# Designing an antibody Fv against a paired amphipathic helix

The target is a paired amphipathic helix protein from Agaricineae, possibly a single domain: MLHLNRDEAVSFVDNVRYSFEQDPGKYDRFLDIMKDLKANVIDPGDVIVQIAALFNGHPSLAREFNAFLPPGYRLHPTGEGPSSCIILYTPEGNTVYPRDYARRGSRS

The starting Fv, numbered sequentially along each chain: VH: QVQLQESGPGLVKPSQTLSLTCSFSGFSLSKSIVQVGWIRQPSGKGLEWLAHIDPRGSKNYNPSLKSRLTISKDTSKNQVSLKITSVTAADTAVYFCARSFYFIDFIDSWGQGTLVTVSS VL: DIQMTQSTSSLSASVGDRVTITCRASQSIGNNLNWYQQKPGKAVKLLIYWADYLDSGVPSRFSGSGSGTDYTLTISSLQQEDFATYFCQQELGDSLTFGQGTKLEIK

This is the structural model for those sequences.
Amino acid sequence: MLHLNRDEAVSFVDNVRYSFEQDPGKYDRFLDIMKDLKANVIDPGDVIVQIAALFNGHPSLAREFNAFLPPGYRLHPTGEGPSSCIILYTPEGNTVYPRDYARRGSRS
Amino acid sequence: QVQLQESGPGLVKPSQTLSLTCSFSGFSLSKSIVQVGWIRQPSGKGLEWLAHIDPRGSKNYNPSLKSRLTISKDTSKNQVSLKITSVTAADTAVYFCARSFYFIDFIDSWGQGTLVTVSS
Amino acid sequence: DIQMTQSTSSLSASVGDRVTITCRASQSIGNNLNWYQQKPGKAVKLLIYWADYLDSGVPSRFSGSGSGTDYTLTISSLQQEDFATYFCQQELGDSLTFGQGTKLEIK
């Protein structure tokens, strides 16, 4: 379970909406992931993986999301620019690299 | 500062269509993750959720009433409307407009309610 | 649909009492349980969301607990302004459903 109260959840979603203003498909994907978490269709760990992939090129969102993660999960941006990718660390000690989930689309 | 206000006909005859409008202040449908819906309460009875419409325009209806309900929004007027067709005395209730957020479905703001009586 | 049951329709208590109101879901709903307060002539007010989060501006004497199917709303020291009807509500399903309500009356 992500550790957010209502005001934090609404504020974060609004930050995501603003950050994806030029990429409405990403915002729709984010909303779908959050709805699936609420409906218990996906586990919190799976949510974190999908969000890490989605936040490619958005290091600020990744850092903000870290405040809400359960112990042992951490999103690590590889840089600050739009080519930045997200490395995920898990409580089992595993590392999930961008190559396995990163989106490489219209960044050119 | 968030305010929701219902507007309705007060009295409706059986078999007619009941139309309700909710007007808002303190937030905008066009720039938020806001979801707006309708709940009713017959006199001395419990609360019954009817419908809501989300920021993407998707509509959810109470399945027991779905065939008679239509919810719509007008983002330019900052309004949400509900229609209930073929009304009977069972539709007599106080009707509340309600605000929630997409995937955060608890209702954080309610209107004061408007009484609608279905009577010959 | 997920059915919500408040087995007690009316409860009498005195100012200062500790009061508990119960709510049961027909299936597991996790933390998708909310509590509302209704007074005659006033707008319905959110008290508790996600089972145990206190809404902003709600007095700290209110608290929520429970998970799975069984939930409680507790008022630690009842005040005069707390006499009202209390509803639980689930938000897990596509349909929102409410308990029947528990009316809290002055003894």

All structures and binding changes are computed rather than measured, with outcomes reflecting how a structure prediction model rates each mutant's interface.

## 1. VH R56L + VH F101D + VL Y49N

What happens when an arginine and two aromatic residues are replaced?

Prediction: The mutant ranks far worse than the starting design and has no reliable pose. It gives up the VH Arg56 salt bridges to target Asp28 and Asp32, along with the rings of VH Phe101 against target Val10 and VL Tyr49 against target Arg6.

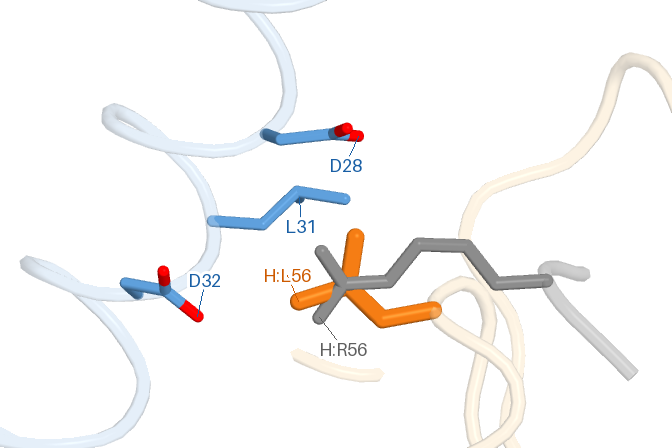
VH R56L, with the old side chain gray and the new one orange, beside target Asp28, Leu31 and Asp32 in blue. The close-ups each come from a single predicted structure, whose polar contacts are dashed; a bond that most other predictions lack is treated as absent in the text.

## 2. VH R56N + VH R99E + VH Y102M

How does a less positive VH with one fewer ring fare?

Prediction: It comes out behind, and its placement is uncertain. In the working design, VH Arg56 and Tyr102 both lie against target Leu31, while VH Arg99 has no steady contact. Asparagine cannot reproduce the salt bridges of VH Arg56, which may contribute.

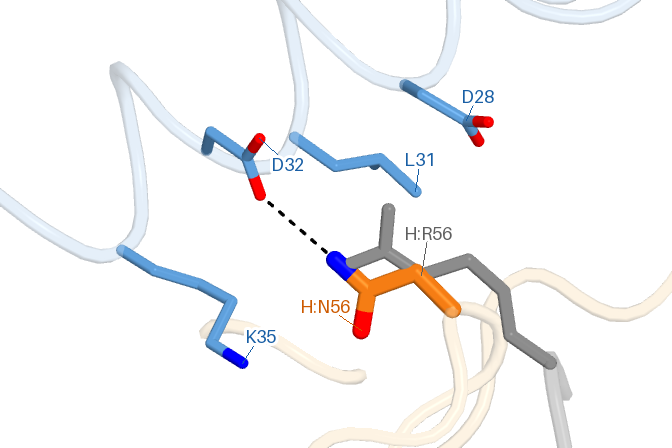
VH R56N near target Asp28, Leu31, Asp32 and Lys35.

## 3. VH I33T + VH Y102W

What if one side chain shrinks while another grows?

Prediction: The pair is expected to reduce affinity sharply. Threonine probably covers target Val10 and Val13 less well than VH Ile33, and tryptophan may crowd target Leu31, but no dependable pose confirms either idea.

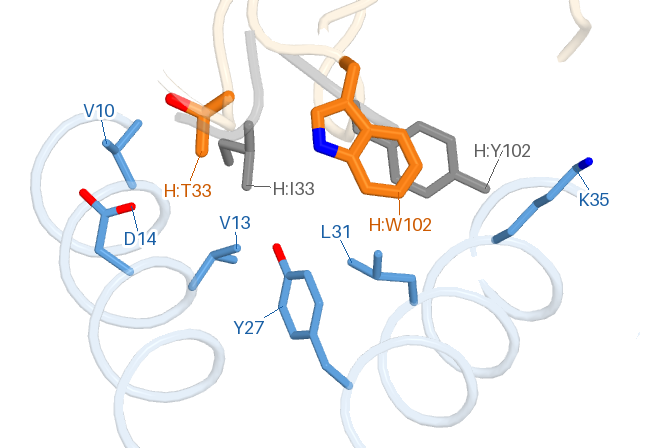
VH I33T + VH Y102W with target Val10, Val13, Tyr27 and Leu31.

## 4. VL Y49F + VL Y53T

How much do these two tyrosines matter?

Prediction: Without them the design ranks far worse and has no clear placement. VL Tyr49 hydrogen-bonds to the target Arg6 backbone, and VL Tyr53 rests against target Asn5. The missing hydroxyl, the missing ring or both could be responsible.

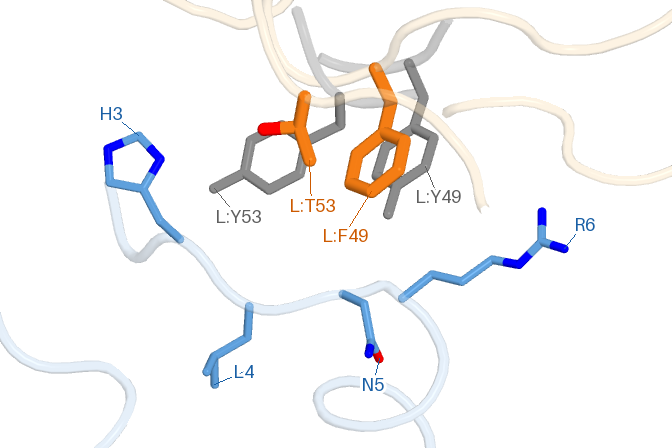
VL Y49F + VL Y53T beside target His3, Leu4, Asn5 and Arg6.

## 5. VH F101R + VH I104L

What do a new charge and a shifted branch do in CDR-H3?

Prediction: The mutant falls far behind, with an unresolved pose. It loses the VH Phe101 ring against target Val10 and reshapes VH Ile104, which only grazes target Ala9, Val10 and Lys38.

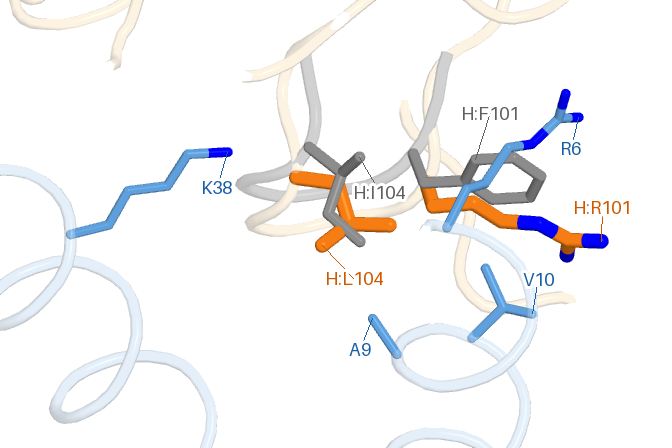
VH F101R + VH I104L near target Arg6, Ala9, Val10 and Lys38.

## 6. VH F101D + VH I104L + VL E91D

What if two aspartates accompany the same leucine?

Prediction: This also ranks far worse, without a reliable pose. A carboxylate replaces the ring beside nonpolar target Val10, and VL Glu91, which salt-bridges target Lys38, is shortened. The individual effects cannot be separated.

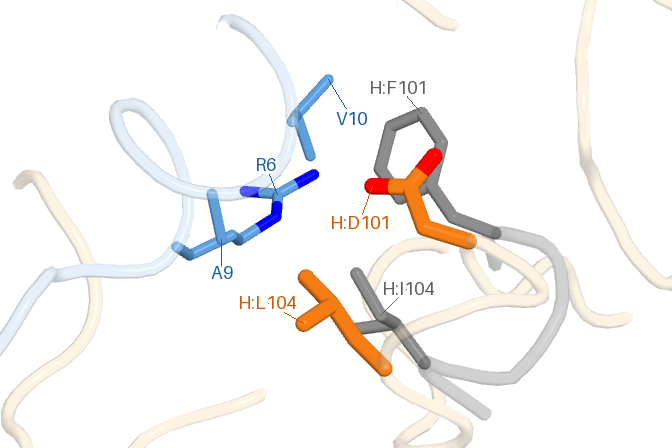
VH F101D + VH I104L near target Arg6, Ala9 and Val10.

## 7. VH P55W + VL G93S

What comes of enlarging two residues that lack steady target contacts?

Prediction: The mutant comes out ahead and becomes the working design. VH Trp55 now lies against target Leu31, while VL Ser93 makes no steady contact. VH Ser32 gains packing and a hydrogen bond with target Tyr27, and VH Phe103 reaches target Lys35, although VH Arg56 loses target Leu31 and Asp32. Covering nonpolar surface with the indole plausibly helps, but neither mutation is tested alone.

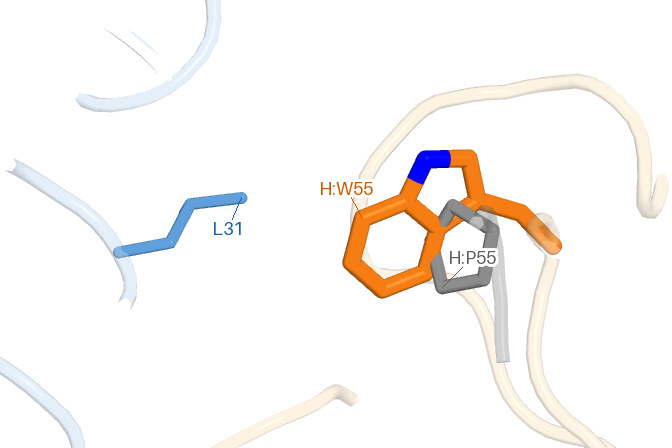
VH P55W beside target Leu31.

## 8. VH R56F + VL Y53L

How do two more hydrophobic side chains fare?

Prediction: They rank far worse than the new working design, and the pose is uncertain. VH Arg56 now only brushes target Asp28, whereas VL Tyr53 contacts target Asn5 and hydrogen-bonds to the target Leu2 backbone, so the tyrosine may be the greater loss.

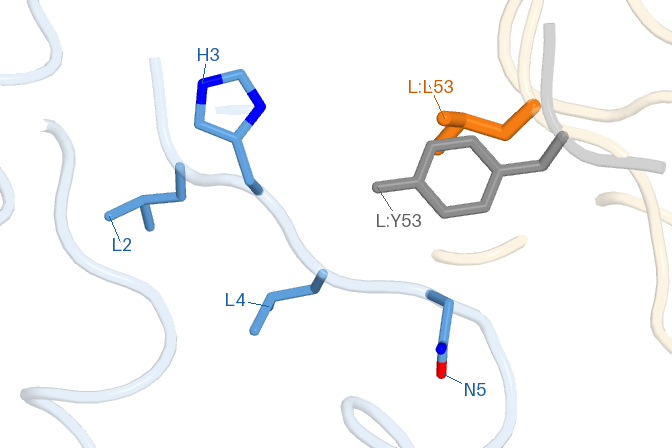
VL Y53L with target Leu2, His3, Leu4 and Asn5.

## 9. VH S32V + VL D55Y

What follows when two small polar residues grow bulkier?

Prediction: Affinity is expected to drop steeply, and no clear pose emerges. Valine lacks the hydroxyl that VH Ser32 offers target Tyr27, and tyrosine cannot replace the VL Asp55 salt bridge to target Arg6.

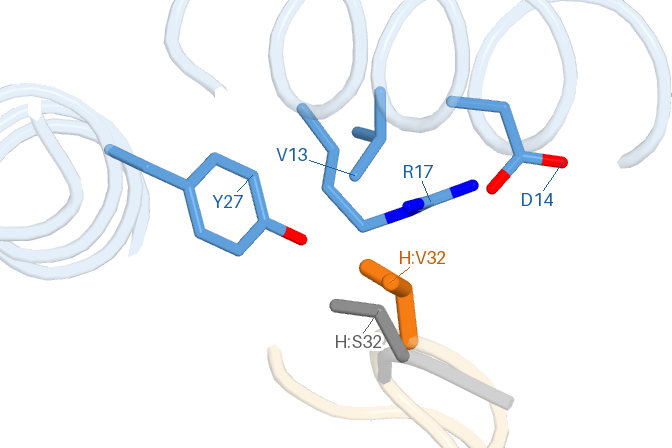
VH S32V among target Val13, Asp14, Arg17 and Tyr27.

## 10. VH F101R + VL E91D

How do two previously tried mutations behave together on this background?

Prediction: They rank better and join the working design. VH Phe101 by now only grazes target Arg6, whereas VH Arg101 packs against target Val10 despite the like charge of target Arg6 nearby. VL Asp91 keeps the salt bridge and backbone hydrogen bond with target Lys38 but loses the packing.

Target Lys38 also gains a hydrogen bond from VL Asn32 while losing its bonds to VH Phe103 and Asp105. VL Tyr53 picks up target Leu4, and VL Trp50 leaves target Leu2. The result casts suspicion on VH I104L in mutants 5 and 6, although the background has changed too.

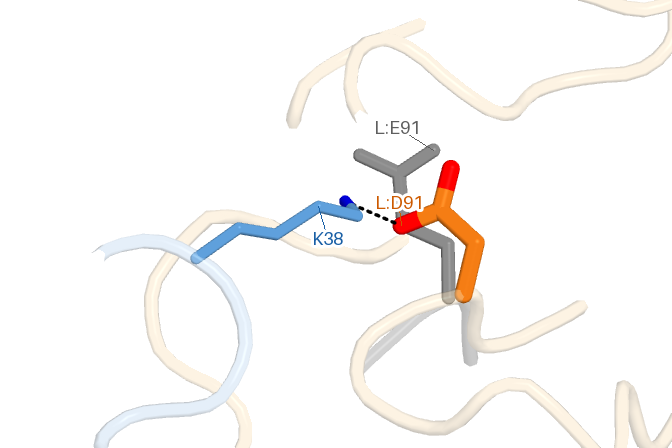
VL E91D beside target Lys38.

## 11. VH S32E + VH I33V + VL D94S

What if VH gains an acid, VL loses one, and an isoleucine is trimmed?

Prediction: The mutant lands far behind and cannot be placed reliably. Glutamate may fit poorly beside target Tyr27, valine offers less surface to target Val13 and Leu31, and serine forfeits the VL Asp94 salt bridge to target Lys35.

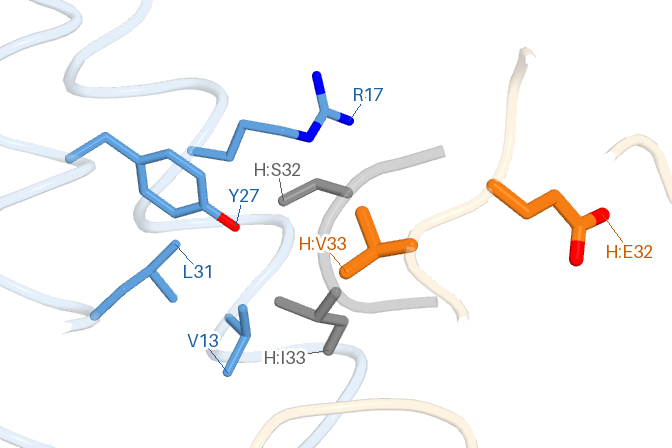
VH S32E + VH I33V laid onto the working design's pose, with target Val13, Arg17, Tyr27 and Leu31.

## 12. VL Y53N + VL D94N

What does asparagine do at both positions?

Prediction: The design ranks far worse, with no settled pose. The short amide probably cannot span target His3, Leu4 and Asn5 as VL Tyr53 does, and it lacks the charge that pairs VL Asp94 with target Lys35.

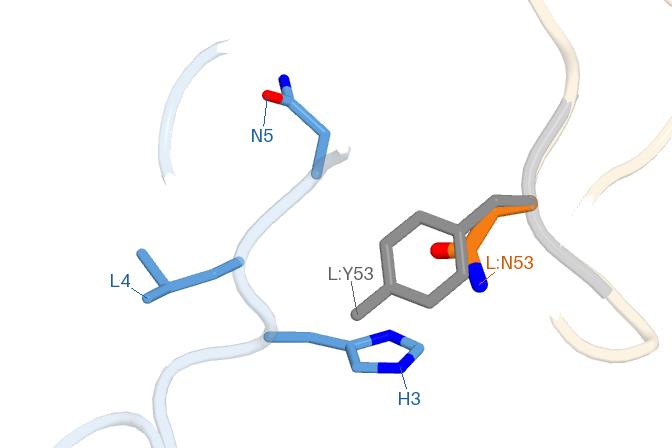
VL Y53N overlaid on the working design's pose, near target His3, Leu4 and Asn5.

## 13. VH F103D + VL Y53T

What happens when two rings become small polar groups?

Prediction: The change is expected to reduce affinity greatly, and placement is uncertain. VH Phe103 sits against target Val13, Met34 and Lys35, a largely nonpolar surface where burying aspartate is probably costly. The VL Tyr53 ring is lost as well.

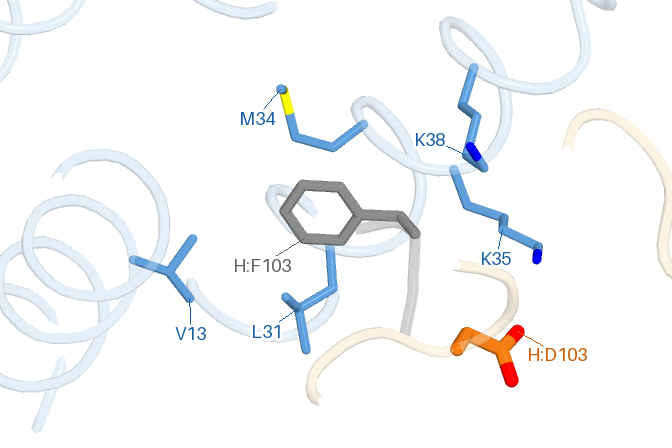
VH F103D laid onto the working design's pose, with target Val13, Leu31, Met34 and Lys35.

## 14. VH S32W + VL Y49E

How does adding a ring in VH and an acid in VL turn out?

Prediction: The mutant comes out far behind, without a dependable pose. Tryptophan may be too large for the serine's place beside target Tyr27. Glutamate could attract target Arg6, but it sacrifices the ring against target Asn5 and Arg6.

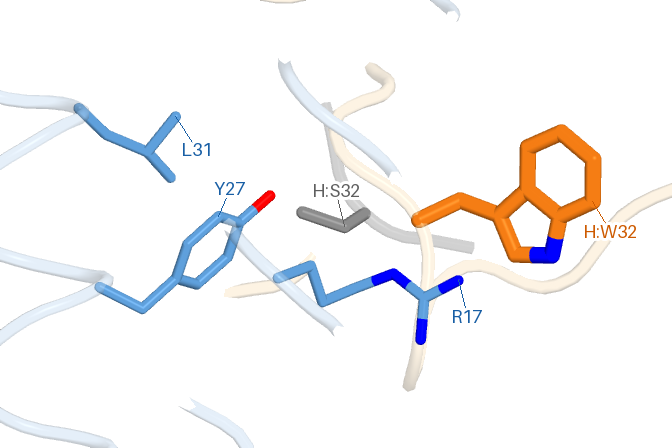
VH S32W near target Arg17, Tyr27 and Leu31.

## 15. VH S32A + VH I104T

What if one position loses a hydroxyl and another gains one?

Prediction: The pair ranks far worse, and its pose is unclear. Alanine cannot form a side-chain hydrogen bond with target Tyr27, while threonine brings polarity to where VH Ile104 now packs against target Val10.

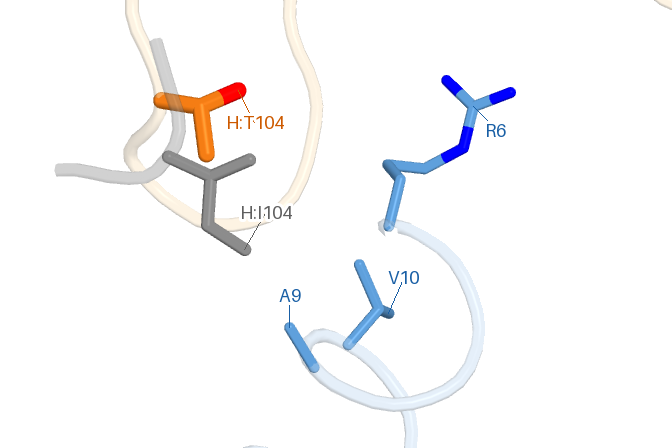
VH I104T overlaid on the working design's pose, beside target Arg6, Ala9 and Val10.

## 16. VH D108Q + VL W50N

What do two neutral amides do around target Arg6?

Prediction: Expected affinity falls sharply, with no trustworthy placement. Glutamine removes the VH Asp108 salt bridge to that arginine, and asparagine removes the VL Trp50 indole against target Asn5 and Arg6.

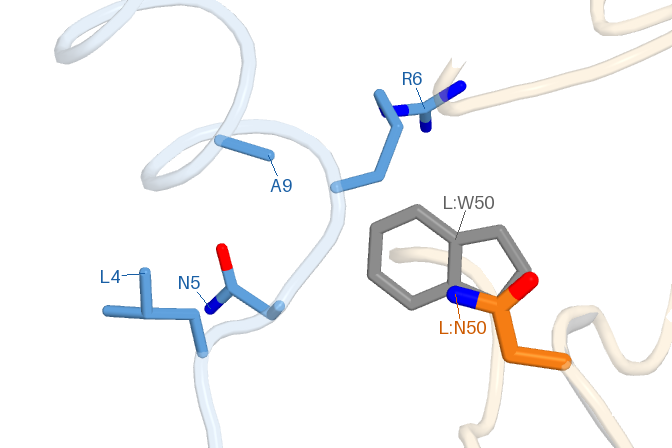
VL W50N laid onto the working design's pose, with target Leu4, Asn5, Arg6 and Ala9.

## 17. VH K31D + VH N60T + VL L96Q

What is the effect of three mutations outside the steady contacts?

Prediction: The mutant ranks better and becomes the working design. None of the new residues steadily touches the target, although VH Asp105 regains its salt bridge to target Lys38. The contacts do not explain how the mutations help.

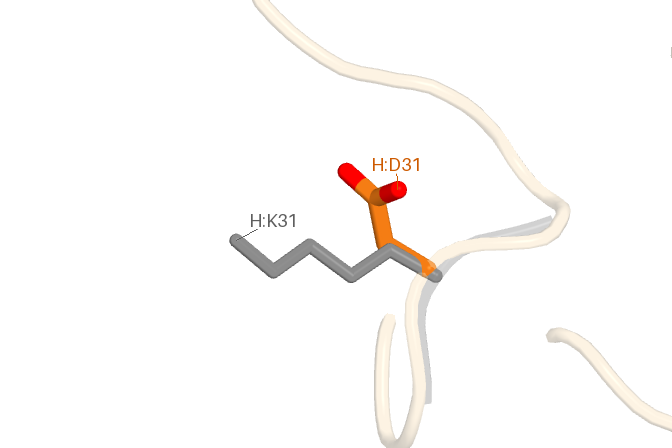
VH K31D, with no target residue close enough to draw.

## The final design and what the target favors

Mutant 17 is the best overall: VH: QVQLQESGPGLVKPSQTLSLTCSFSGFSLSDSIVQVGWIRQPSGKGLEWLAHIDWRGSKTYNPSLKSRLTISKDTSKNQVSLKITSVTAADTAVYFCARSRYFIDFIDSWGQGTLVTVSS VL: DIQMTQSTSSLSASVGDRVTITCRASQSIGNNLNWYQQKPGKAVKLLIYWADYLDSGVPSRFSGSGSGTDYTLTISSLQQEDFATYFCQQDLSDSQTFGQGTKLEIK

It carries VH K31D + P55W + N60T + F101R and VL E91D + G93S + L96Q. It ranks far better than the start, and its interface is predicted with moderate confidence.

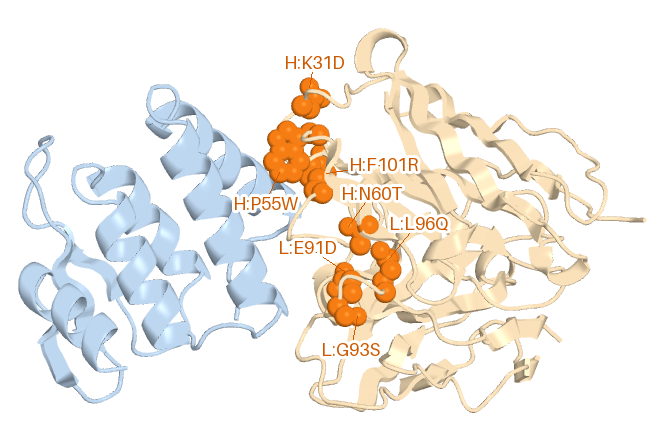
The final complex, with the target pale blue, the binder pale orange and the side chains changed from the start as orange spheres.

Because every mutant combines mutations, preferences at single positions are inferred. The predictions favor hydrophobic cover over target Val13, Leu31 and Met34, supplied between them by VH Ile33, Trp55, Tyr102 and Phe103, with a small hydroxyl-bearing VH Ser32 beside target Tyr27. Near target Val10, they accept arginine at VH 101 and favor keeping VH Ile104.

Along target Leu2 to Arg6, they favor the aromatic VL Tyr49, Trp50 and Tyr53 and VH Phe106. Acids suit the target's basic residues: VL Asp55 pairs with target Arg6, VL Asp91 with target Lys38, VL Asp94 with target Lys35, and VH Asp105 with both lysines. The predictions disfavor combinations that shrink these rings, neutralize the salt-bridging acids, replace VH Ser32 or put a carboxylate against the nonpolar patch.